The target is a putative peptidoglycan binding domain-containing protein from Aneurinibacillus thermoaerophilus, and the starting design is a nanobody. Every structure and binding effect described here is a computational prediction, not a measurement. Residues are numbered sequentially along each chain, not by an antibody scheme.

Target: MRNRDIEELYEKVPVGTIVIVEGPITGHKDLTYHVLVRGSRGTLVQLVQNHLRAAGFYHGTCHGIFDRSTEQAVTQFQKQSNLPVTKQIHETDLLYLGIIE

Starting design: QVQLQESGGGLVQAGGSLRLSCAASGRTDSLSRMAWFRQTPGKEREFVAAITLSRGRTLYADSVKGRLTISRGNAKNTVSLQMNVLKPDDTAVYYCAASDRYYGPGNTYWGQGTQVTVSS

Structure prediction before any mutation:
């Protein structure tokens, strides 16, 4: 997938889960984001884990399971970012991690 | 190095309005978002609002939704915060922040802050 093509998709991506690829992060008008909590699973969790690891907060495998280690990383990211310390991933966290635009 | 300059703070009566502005200068090529945070003495700095520079996506703290509006300014790498129906609880030092896309808070730049005081 080309980075230029990602930018052109901003206007056309249907409502649903965003799959983020390496490179500039795209936020889509039509997409909805689920709050991720302890016990959540899936590709969005894996993407969050990848971004938390790149930012230096997460040190485990990016397996797509919102486990205790992932929750601890989210907590430290929120504290350091002066965001609400919910221990969960909300839209604000996705934006600050660079996952959505 | 990125420098941020806030302006527009001041004293206003409850129910009143203010418009804050912030301009980023210096090495701004990698900036992806700008934001406003606020801090009262004895408390931690809290998130108010953010906007992405590429698409203009906005996010707000629940405490300010419907009253405060962040927008991109006319000049590149500027943002403003329109503050309406101000309450005494909105009294704080307001800080502009700017961040790179992929590196989280470690690549966040902060302004010196501008005081907003809302009298009853």
């Amino acid at each position: 997938m080309r980075n230029r093509d990602i930018e052109e998709l901003y206007e056309k991506v249907p409502v649903g889960t965003i799959v983020i690829v390496e490179g500039p992060i795209t936020g889509h008008k039509d997409l909805t984001y689920h709050v991720l909590v302890r016990g959540s699973r899936g590709t969005l969790v894996q993407l969050v884990q990848n971004h938390l690891r790149a930012a230096g907060f997460y040190h485990g495998t990016c397996h797509g399971i919102f486990d205790r280690s992932t929750e601890q990383a989210v907590t430290q990211f929120q504290k350091q970012s002066n965001l609400p310390v919910t221990k969960q991933i909300h839209e604000t966290d996705l934006l600050y991690l660079g996952i959505i635009e | 190095q990125v420098q941020l300059q806030e302006s527009g703070g001041g004293l206003v009566q409850a129910g009143g309005s203010l418009r804050l502005s912030c301009a980023a200068s210096g090495r701004t090529d990698s900036l992806s978002r700008m934001a406003w945070f606020r801090q009262t003495p004895g408390k931690e700095r809290e998130f108010v609002a953010a906007i992405t520079l590429s698409r203009g996506r906005t996010l707000y703290a629940d405490s300010v939704k419907g009253r405060l509006t962040i927008s991109r300014g006319n000049a590149k790498n500027t943002v403003s915060l329109q503050m309406n129906v101000l309450k005494p609880d909105d009294t704080a030092v307001y800080y502009c922040a700017a961040s790179d896309r992929y590196y989280g808070p470690g690549n966040t730049y902060w302004g010196q802050g501008t005081q907003v005081t809302v009298s009853s």

The binder sits against the target's C-terminal helix and tail. CDR1 Arg33 hydrogen-bonds to the backbone of target Leu95 and Tyr96. CDR2 Arg57 forms a salt bridge with target Glu91, and CDR3 Arg101 forms one with target Glu101. Framework Phe37 and Phe47 lie against the target loop carrying Asn82 and Leu83.

## Mutant 1

The Arg55Pro/Tyr103Trp mutant is predicted to bind far worse than the starting design. CDR2 Arg55 originally rests against target Glu101, while CDR3 Tyr103 grazes target Ala55. The mutant cannot be placed reliably, and the two swaps cannot be judged separately.

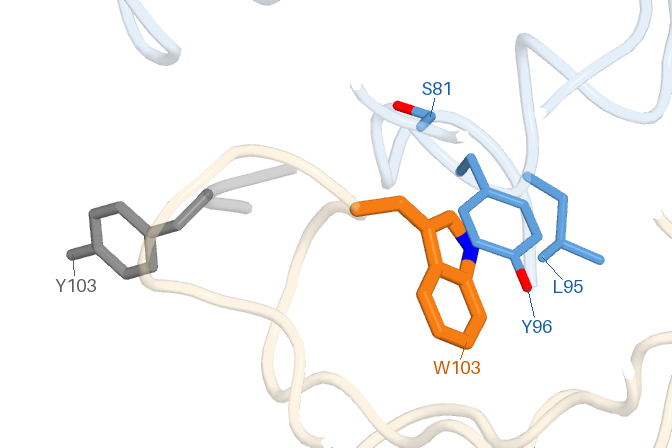
Tyr103Trp overlaid on the earlier pose near target Ser81, Leu95 and Tyr96, with the old side chain gray, the new one orange and target residues blue. The close-ups each come from a single predicted structure, whose polar contacts are dashed; the text goes by what most predictions agree on, which may be fewer bonds.

## Mutant 2

Introduced into CDR3, Gly104Glu gives a greatly improved predicted affinity and becomes the current lead. Neither residue contacts the target consistently, although binder Arg101 now reaches target Gly98. Replacing a flexible glycine may steady the loop.

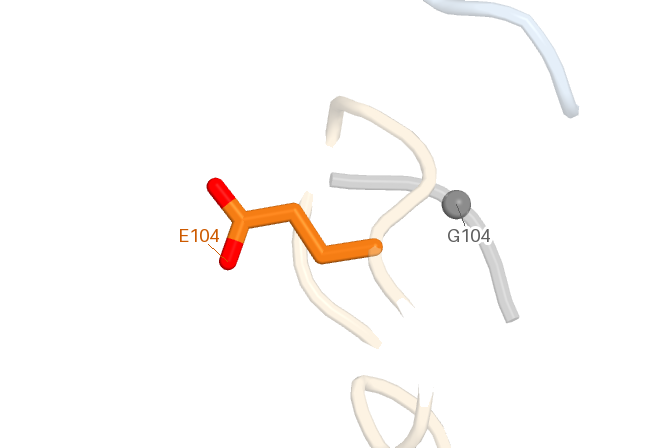
Gly104Glu, with the old binder overlaid on the new pose and no target residue close enough to draw.

## Mutant 3

With Thr52Ser, Ser54Arg and Glu104Arg, the binder is likely better than the current lead, and all three swaps carry forward. In CDR2, Ser52 keeps the contact with target Glu101 but loses Leu95. Arg54 turns a marginal contact with that glutamate into a salt bridge, while position 104 stays free. The new charge pair is a plausible cause, but it is not isolated.

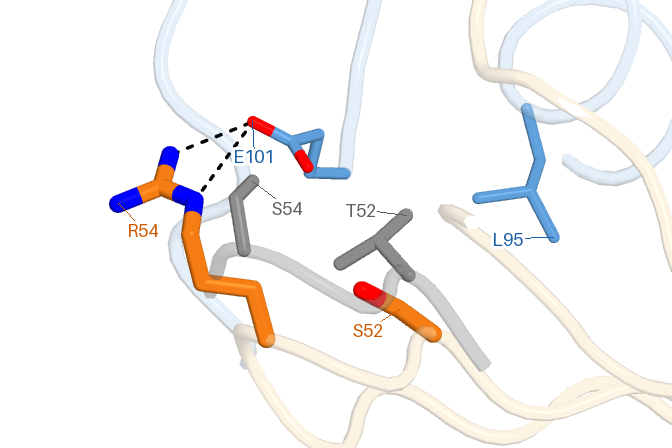
Thr52Ser and Ser54Arg beside target Leu95 and Glu101.

## Mutant 4

Ser99Asp appears neutral for predicted binding and is not retained. Either residue only brushes target Tyr96 from CDR3. Elsewhere, binder Phe47 gains a backbone hydrogen bond with target Asn82, and Tyr103 trades target Ala55 for Ser81, without evident net benefit.

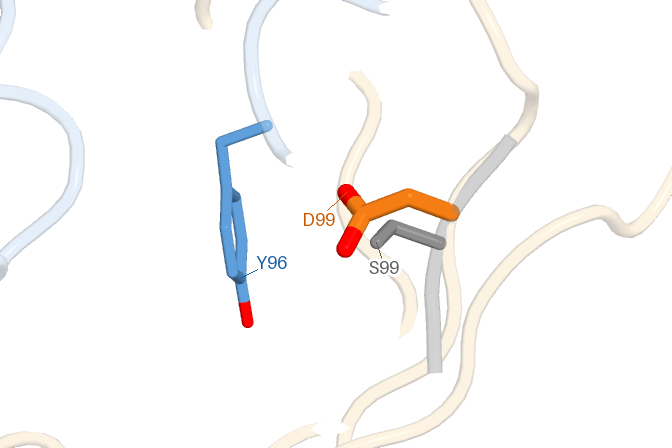
Ser99Asp near target Tyr96.

## Mutant 5

The Arg33Gly mutant's computed affinity is far lower than the current lead's. Glycine removes the side chain that lies along target Leu95 and Tyr96 and hydrogen-bonds to their backbone, and no dependable pose remains. Arginine probably anchors the binder at the helix end, where exposed carbonyls suit a positively charged donor.

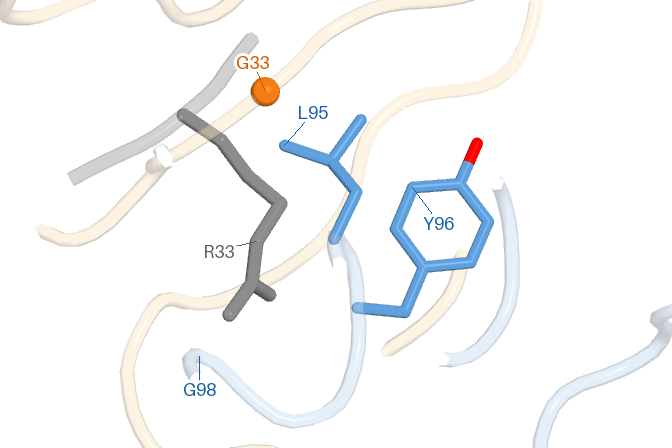
Arg33Gly beside target Leu95, Tyr96 and Gly98.

## Mutant 6

With Arg55Asp and Tyr103Arg included, the binder is expected to fall far short of the current lead. Arg55 adjoins target Glu101, and Tyr103 now lies against the nonpolar patch of target Ala55, Phe57 and Phe77. The mutant's position is unresolved. Either an acid beside the glutamate or a charge on that patch could be responsible.

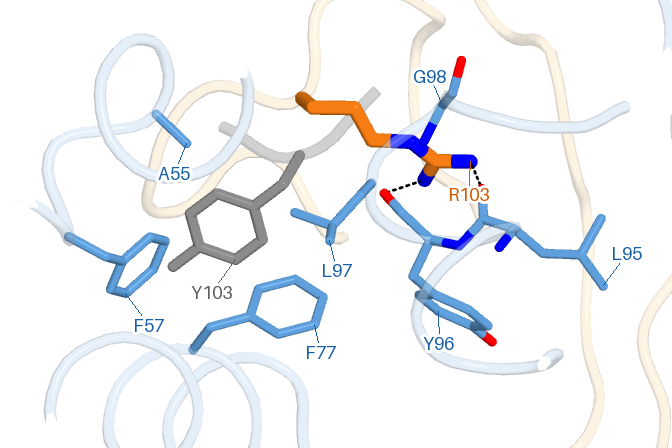
Tyr103Arg among target residues including Ala55, Phe57 and Phe77.

## Mutant 7

The Gly56Leu/Arg101Gly/Tyr102Ala mutant binds worse in the prediction. Position 56 makes no lasting contact in either form. Gly101 gives up the salt bridge to target Glu101 and the hydrogen bond to Gly98, and Ala102 no longer reaches target His51. Binder Arg33 also loses its hydrogen bonds. New framework bonds to target Asn82 apparently fail to compensate.

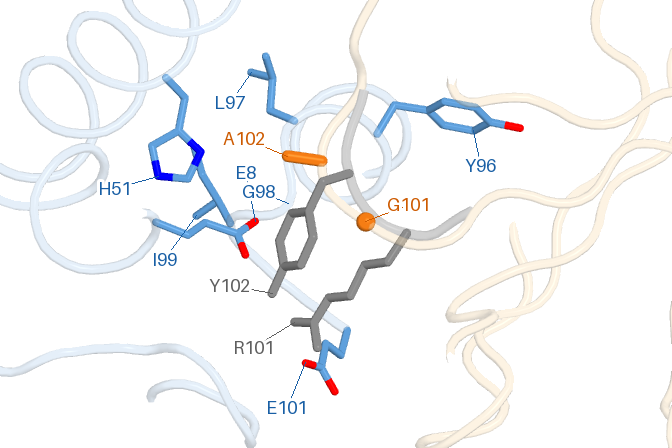
Arg101Gly and Tyr102Ala near target His51, Gly98 and Glu101.

## Mutant 8

Together, Arg33Lys, Ser99Pro and Tyr103Phe severely compromise predicted affinity. No credible pose is found. Lysine keeps the charge but lacks the guanidinium that binds the backbone of target Leu95 and Tyr96, proline constrains CDR3, and phenylalanine drops a hydroxyl. Any of these could contribute.

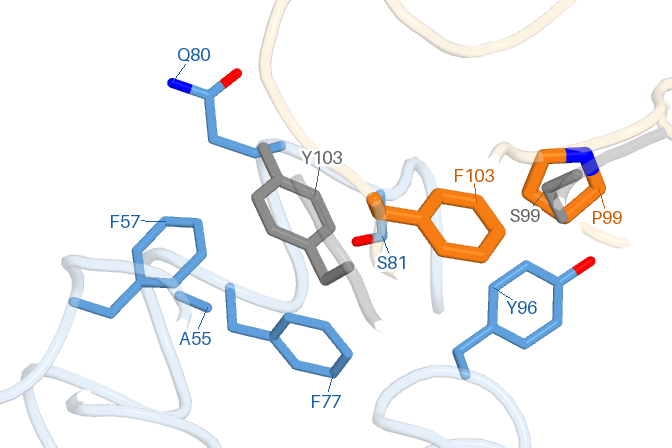
Tyr103Phe and Ser99Pro overlaid on the earlier pose near target Phe57, Phe77 and Tyr96.

## Mutant 9

Asp100Gly leaves the binder likely on par with the current lead, which is kept. Neither residue at this CDR3 position engages the target steadily, so the acid appears dispensable.

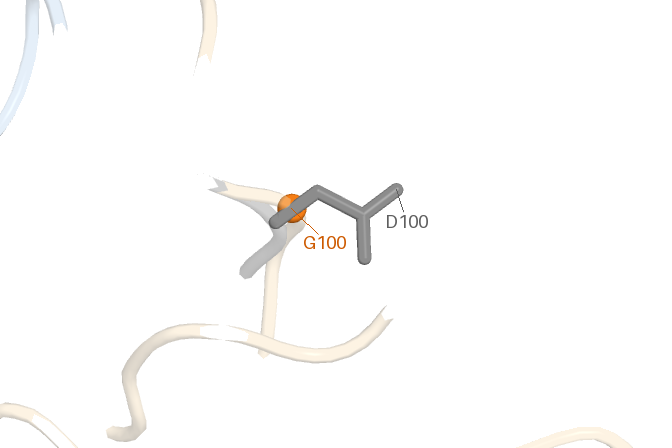
Asp100Gly, with no target residue close enough to draw.

## Mutant 10

Arg33Leu with Tyr103Met amounts to a large loss in modelled binding. The mutant has no well-defined placement. Leucine cannot reproduce arginine's hydrogen bonds, and methionine removes the ring lying against target Phe57 and Phe77. Nonpolar bulk seems insufficient at one or both sites.

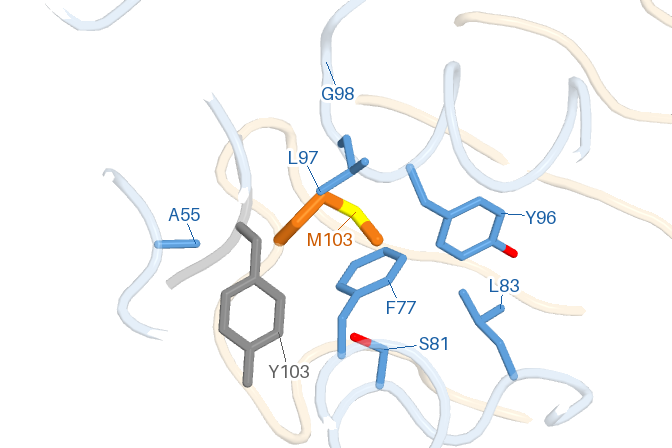
Tyr103Met near target Ala55, Phe77 and Tyr96.

## Mutant 11

The Leu59His mutant's predicted affinity is lower than the current lead's. CDR2 Leu59 nestles against target Glu91, Thr92 and Leu95. Histidine loses Thr92, and binder Arg57 loses target Ile100. A branched aliphatic side chain probably fits this helix face better than a polar ring.

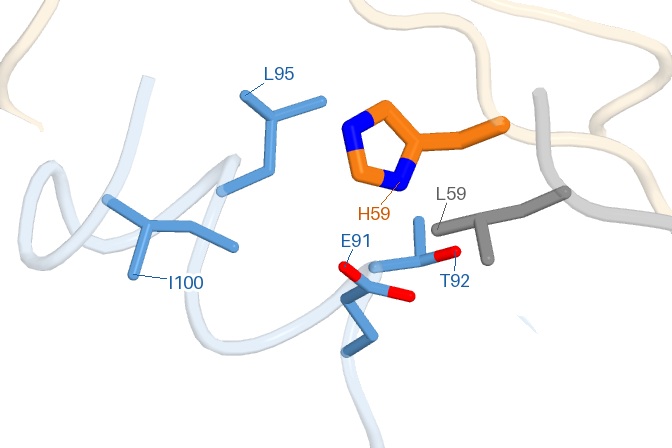
Leu59His beside target Glu91, Thr92, Leu95 and Ile100.

## Mutant 12

Carrying Arg104Ala, the binder is expected to track the current lead closely, and Arg104 stays. Neither side chain holds a steady target contact. This fits the idea that the earlier gain here comes from leaving glycine rather than from a particular charge.

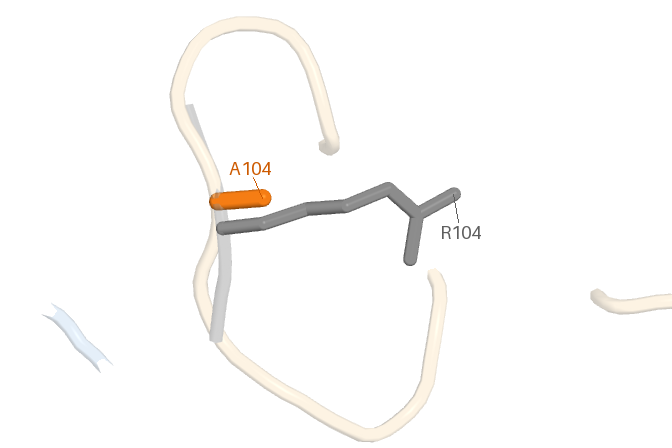
Arg104Ala, with no target residue within drawing range.

## Mutant 13

The Arg57Leu mutant is predicted to bind about as well as the current lead and is not adopted. Leucine keeps contact with target Ile100 and Glu101 but gives up Lys29, the Glu91 salt bridge and the hydrogen bond to the Glu101 backbone. Those polar interactions seem to add little, or nonpolar contact offsets their loss.

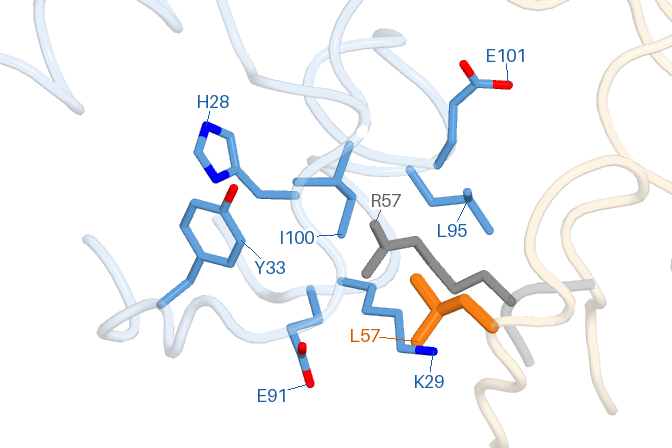
Arg57Leu near target Lys29, Glu91, Ile100 and Glu101.

## Mutant 14

Introducing Leu59Tyr, Arg101Tyr and Tyr103Gly sharply reduces computed affinity. Tyr59 loses target Thr92 but reaches Ile100 and hydrogen-bonds to the Glu101 backbone. Binder Tyr101 cannot form the salt bridge, and Gly103 vacates the nonpolar patch. The pose shifts and Arg33 loses its hydrogen bonds, so the damage cannot be assigned to one swap.

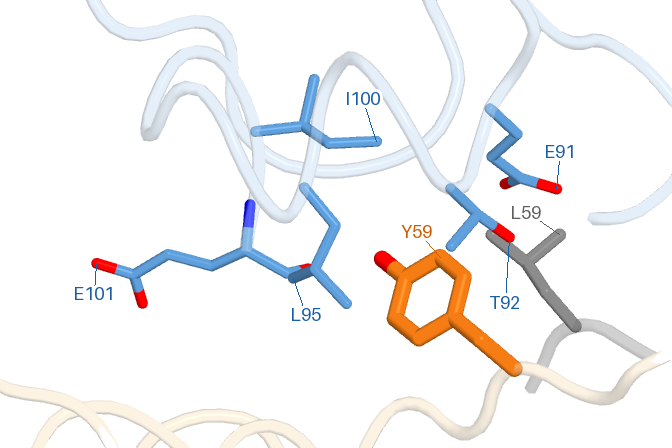
Leu59Tyr beside target Glu91, Thr92, Leu95, Ile100 and Glu101.

## Mutant 15

Tyr103Phe alone makes a likely far poorer binder than the current lead. The ring is retained, yet no reliable pose emerges. This points to the hydroxyl, although tyrosine's contacts with target Ala55, Phe57 and Phe77 do not explain why it matters.

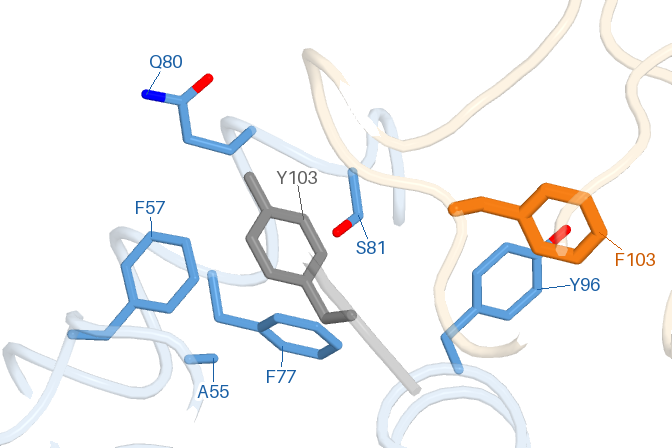
Tyr103Phe overlaid on the earlier pose near target Phe57, Phe77, Gln80 and Ser81.

## Mutant 16

Asp29Phe, Arg33Pro and Ser52Thr together are a major setback for predicted binding. Position 29 stays off the interface, and Thr52 regains target Leu95. Pro33 still touches target Leu95 and Tyr96 but cannot donate hydrogen bonds, the likeliest cause given the other swaps there. Binder Arg101 also moves its hydrogen bond from target Gly98 to Leu95.

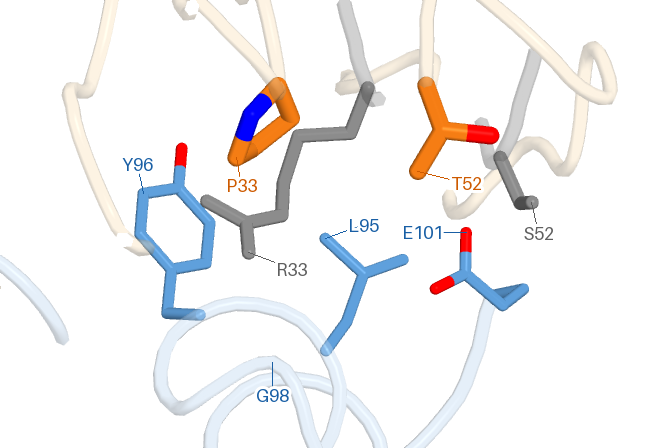
Arg33Pro and Ser52Thr near target Leu95, Tyr96, Gly98 and Glu101.

## Mutant 17

The Arg57Lys/Arg101Gln mutant's modelled affinity is far below the current lead's. Lys57 preserves the salt bridge to target Glu91 but loses Lys29 and Glu101. Gln101 hydrogen-bonds to target Gly98 and Glu101 but carries no charge. Since position 57 tolerates leucine, the lost salt bridge from binder position 101 is the stronger suspect.

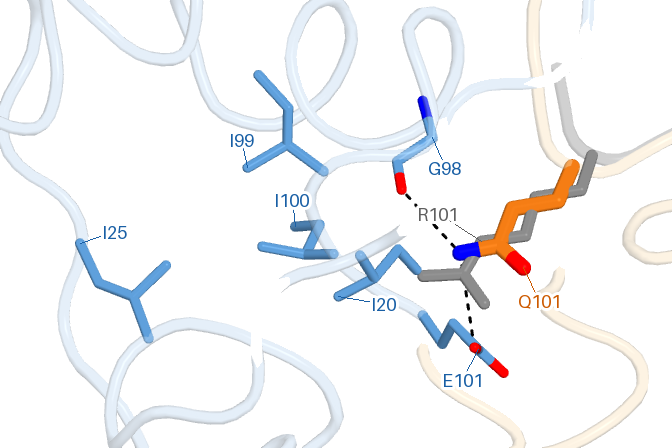
Arg101Gln near target Gly98, Ile100 and Glu101.

## Mutant 18

With both Ser99Asp and Asp100Gly, the binder is expected to outbind the current lead, and the pair is retained. Each swap is neutral alone, and neither changes its own contacts. Binder Tyr103, however, leaves target Ala55 for Gln80 and Ser81 and hydrogen-bonds to the Gln80 backbone. The pair may reshape CDR3 enough to outweigh the loss of Arg33's hydrogen bond to target Tyr96 and Ser52's contact with target Glu101.

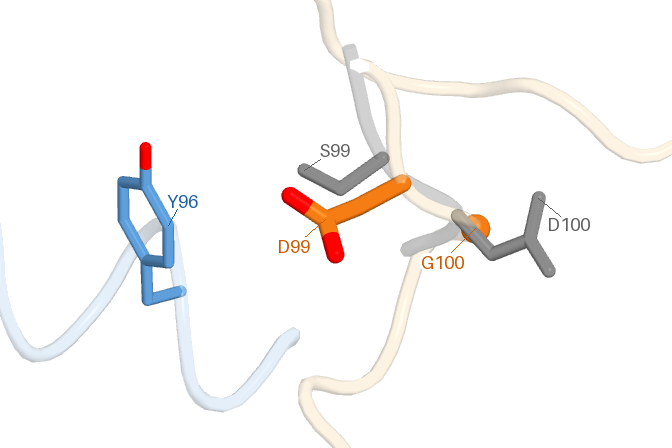
Ser99Asp and Asp100Gly near target Tyr96.

## Mutant 19

The Arg33Asn mutant is predicted to bind far worse than the current lead. Asparagine still touches target Leu95 but loses the hydrogen bond to it and the contact with Tyr96. Binder Tyr103 also loses its hydrogen bonds to target Gln80 and Tyr96. A short polar side chain apparently cannot supply arginine's reach and charge.

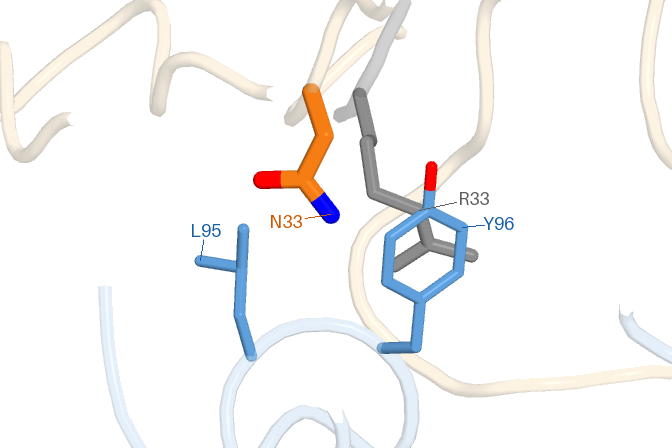
Arg33Asn beside target Leu95 and Tyr96.

## Final design

Mutant 18 is the best design overall, with a confidently modelled interface and far better predicted binding than the start. It carries Thr52Ser, Ser54Arg, Ser99Asp, Asp100Gly and Gly104Arg.

Final design: QVQLQESGGGLVQAGGSLRLSCAASGRTDSLSRMAWFRQTPGKEREFVAAISLRRGRTLYADSVKGRLTISRGNAKNTVSLQMNVLKPDDTAVYYCAADGRYYRPGNTYWGQGTQVTVSS

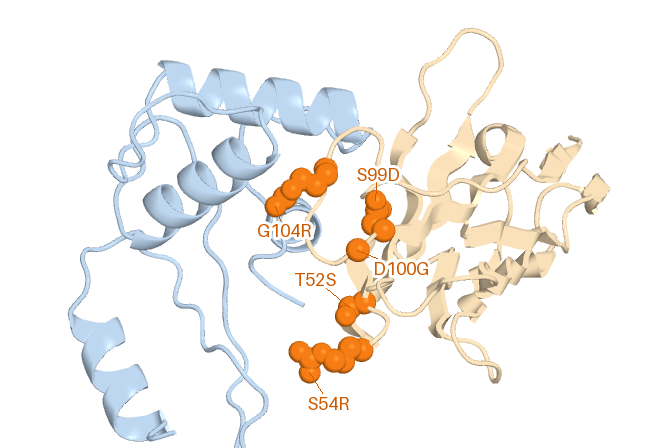
The final complex, with the target pale blue, the binder pale orange and side chains that differ from the start as orange spheres.

## What the target wants

The predictions favor arginine at binder position 33, bonded to the backbone at target Leu95, and tyrosine at 103, lying against target Phe57 and Phe77 and bonded to Gln80. Single swaps at either site are very costly, even Tyr103Phe. Leucine is preferred at 59, against the helix bearing target Thr92 and Leu95.

Positive charge around target Glu101 also appears favored, from binder Arg101 and Arg54 with Arg55 alongside, although these positions change only in combination with others. Position 57 accepts arginine or leucine. In CDR3, the predictions favor Asp99 paired with Gly100 and a residue other than glycine at 104. They argue against replacing Arg33 or Tyr103, putting histidine at 59, or removing the charge from binder position 101.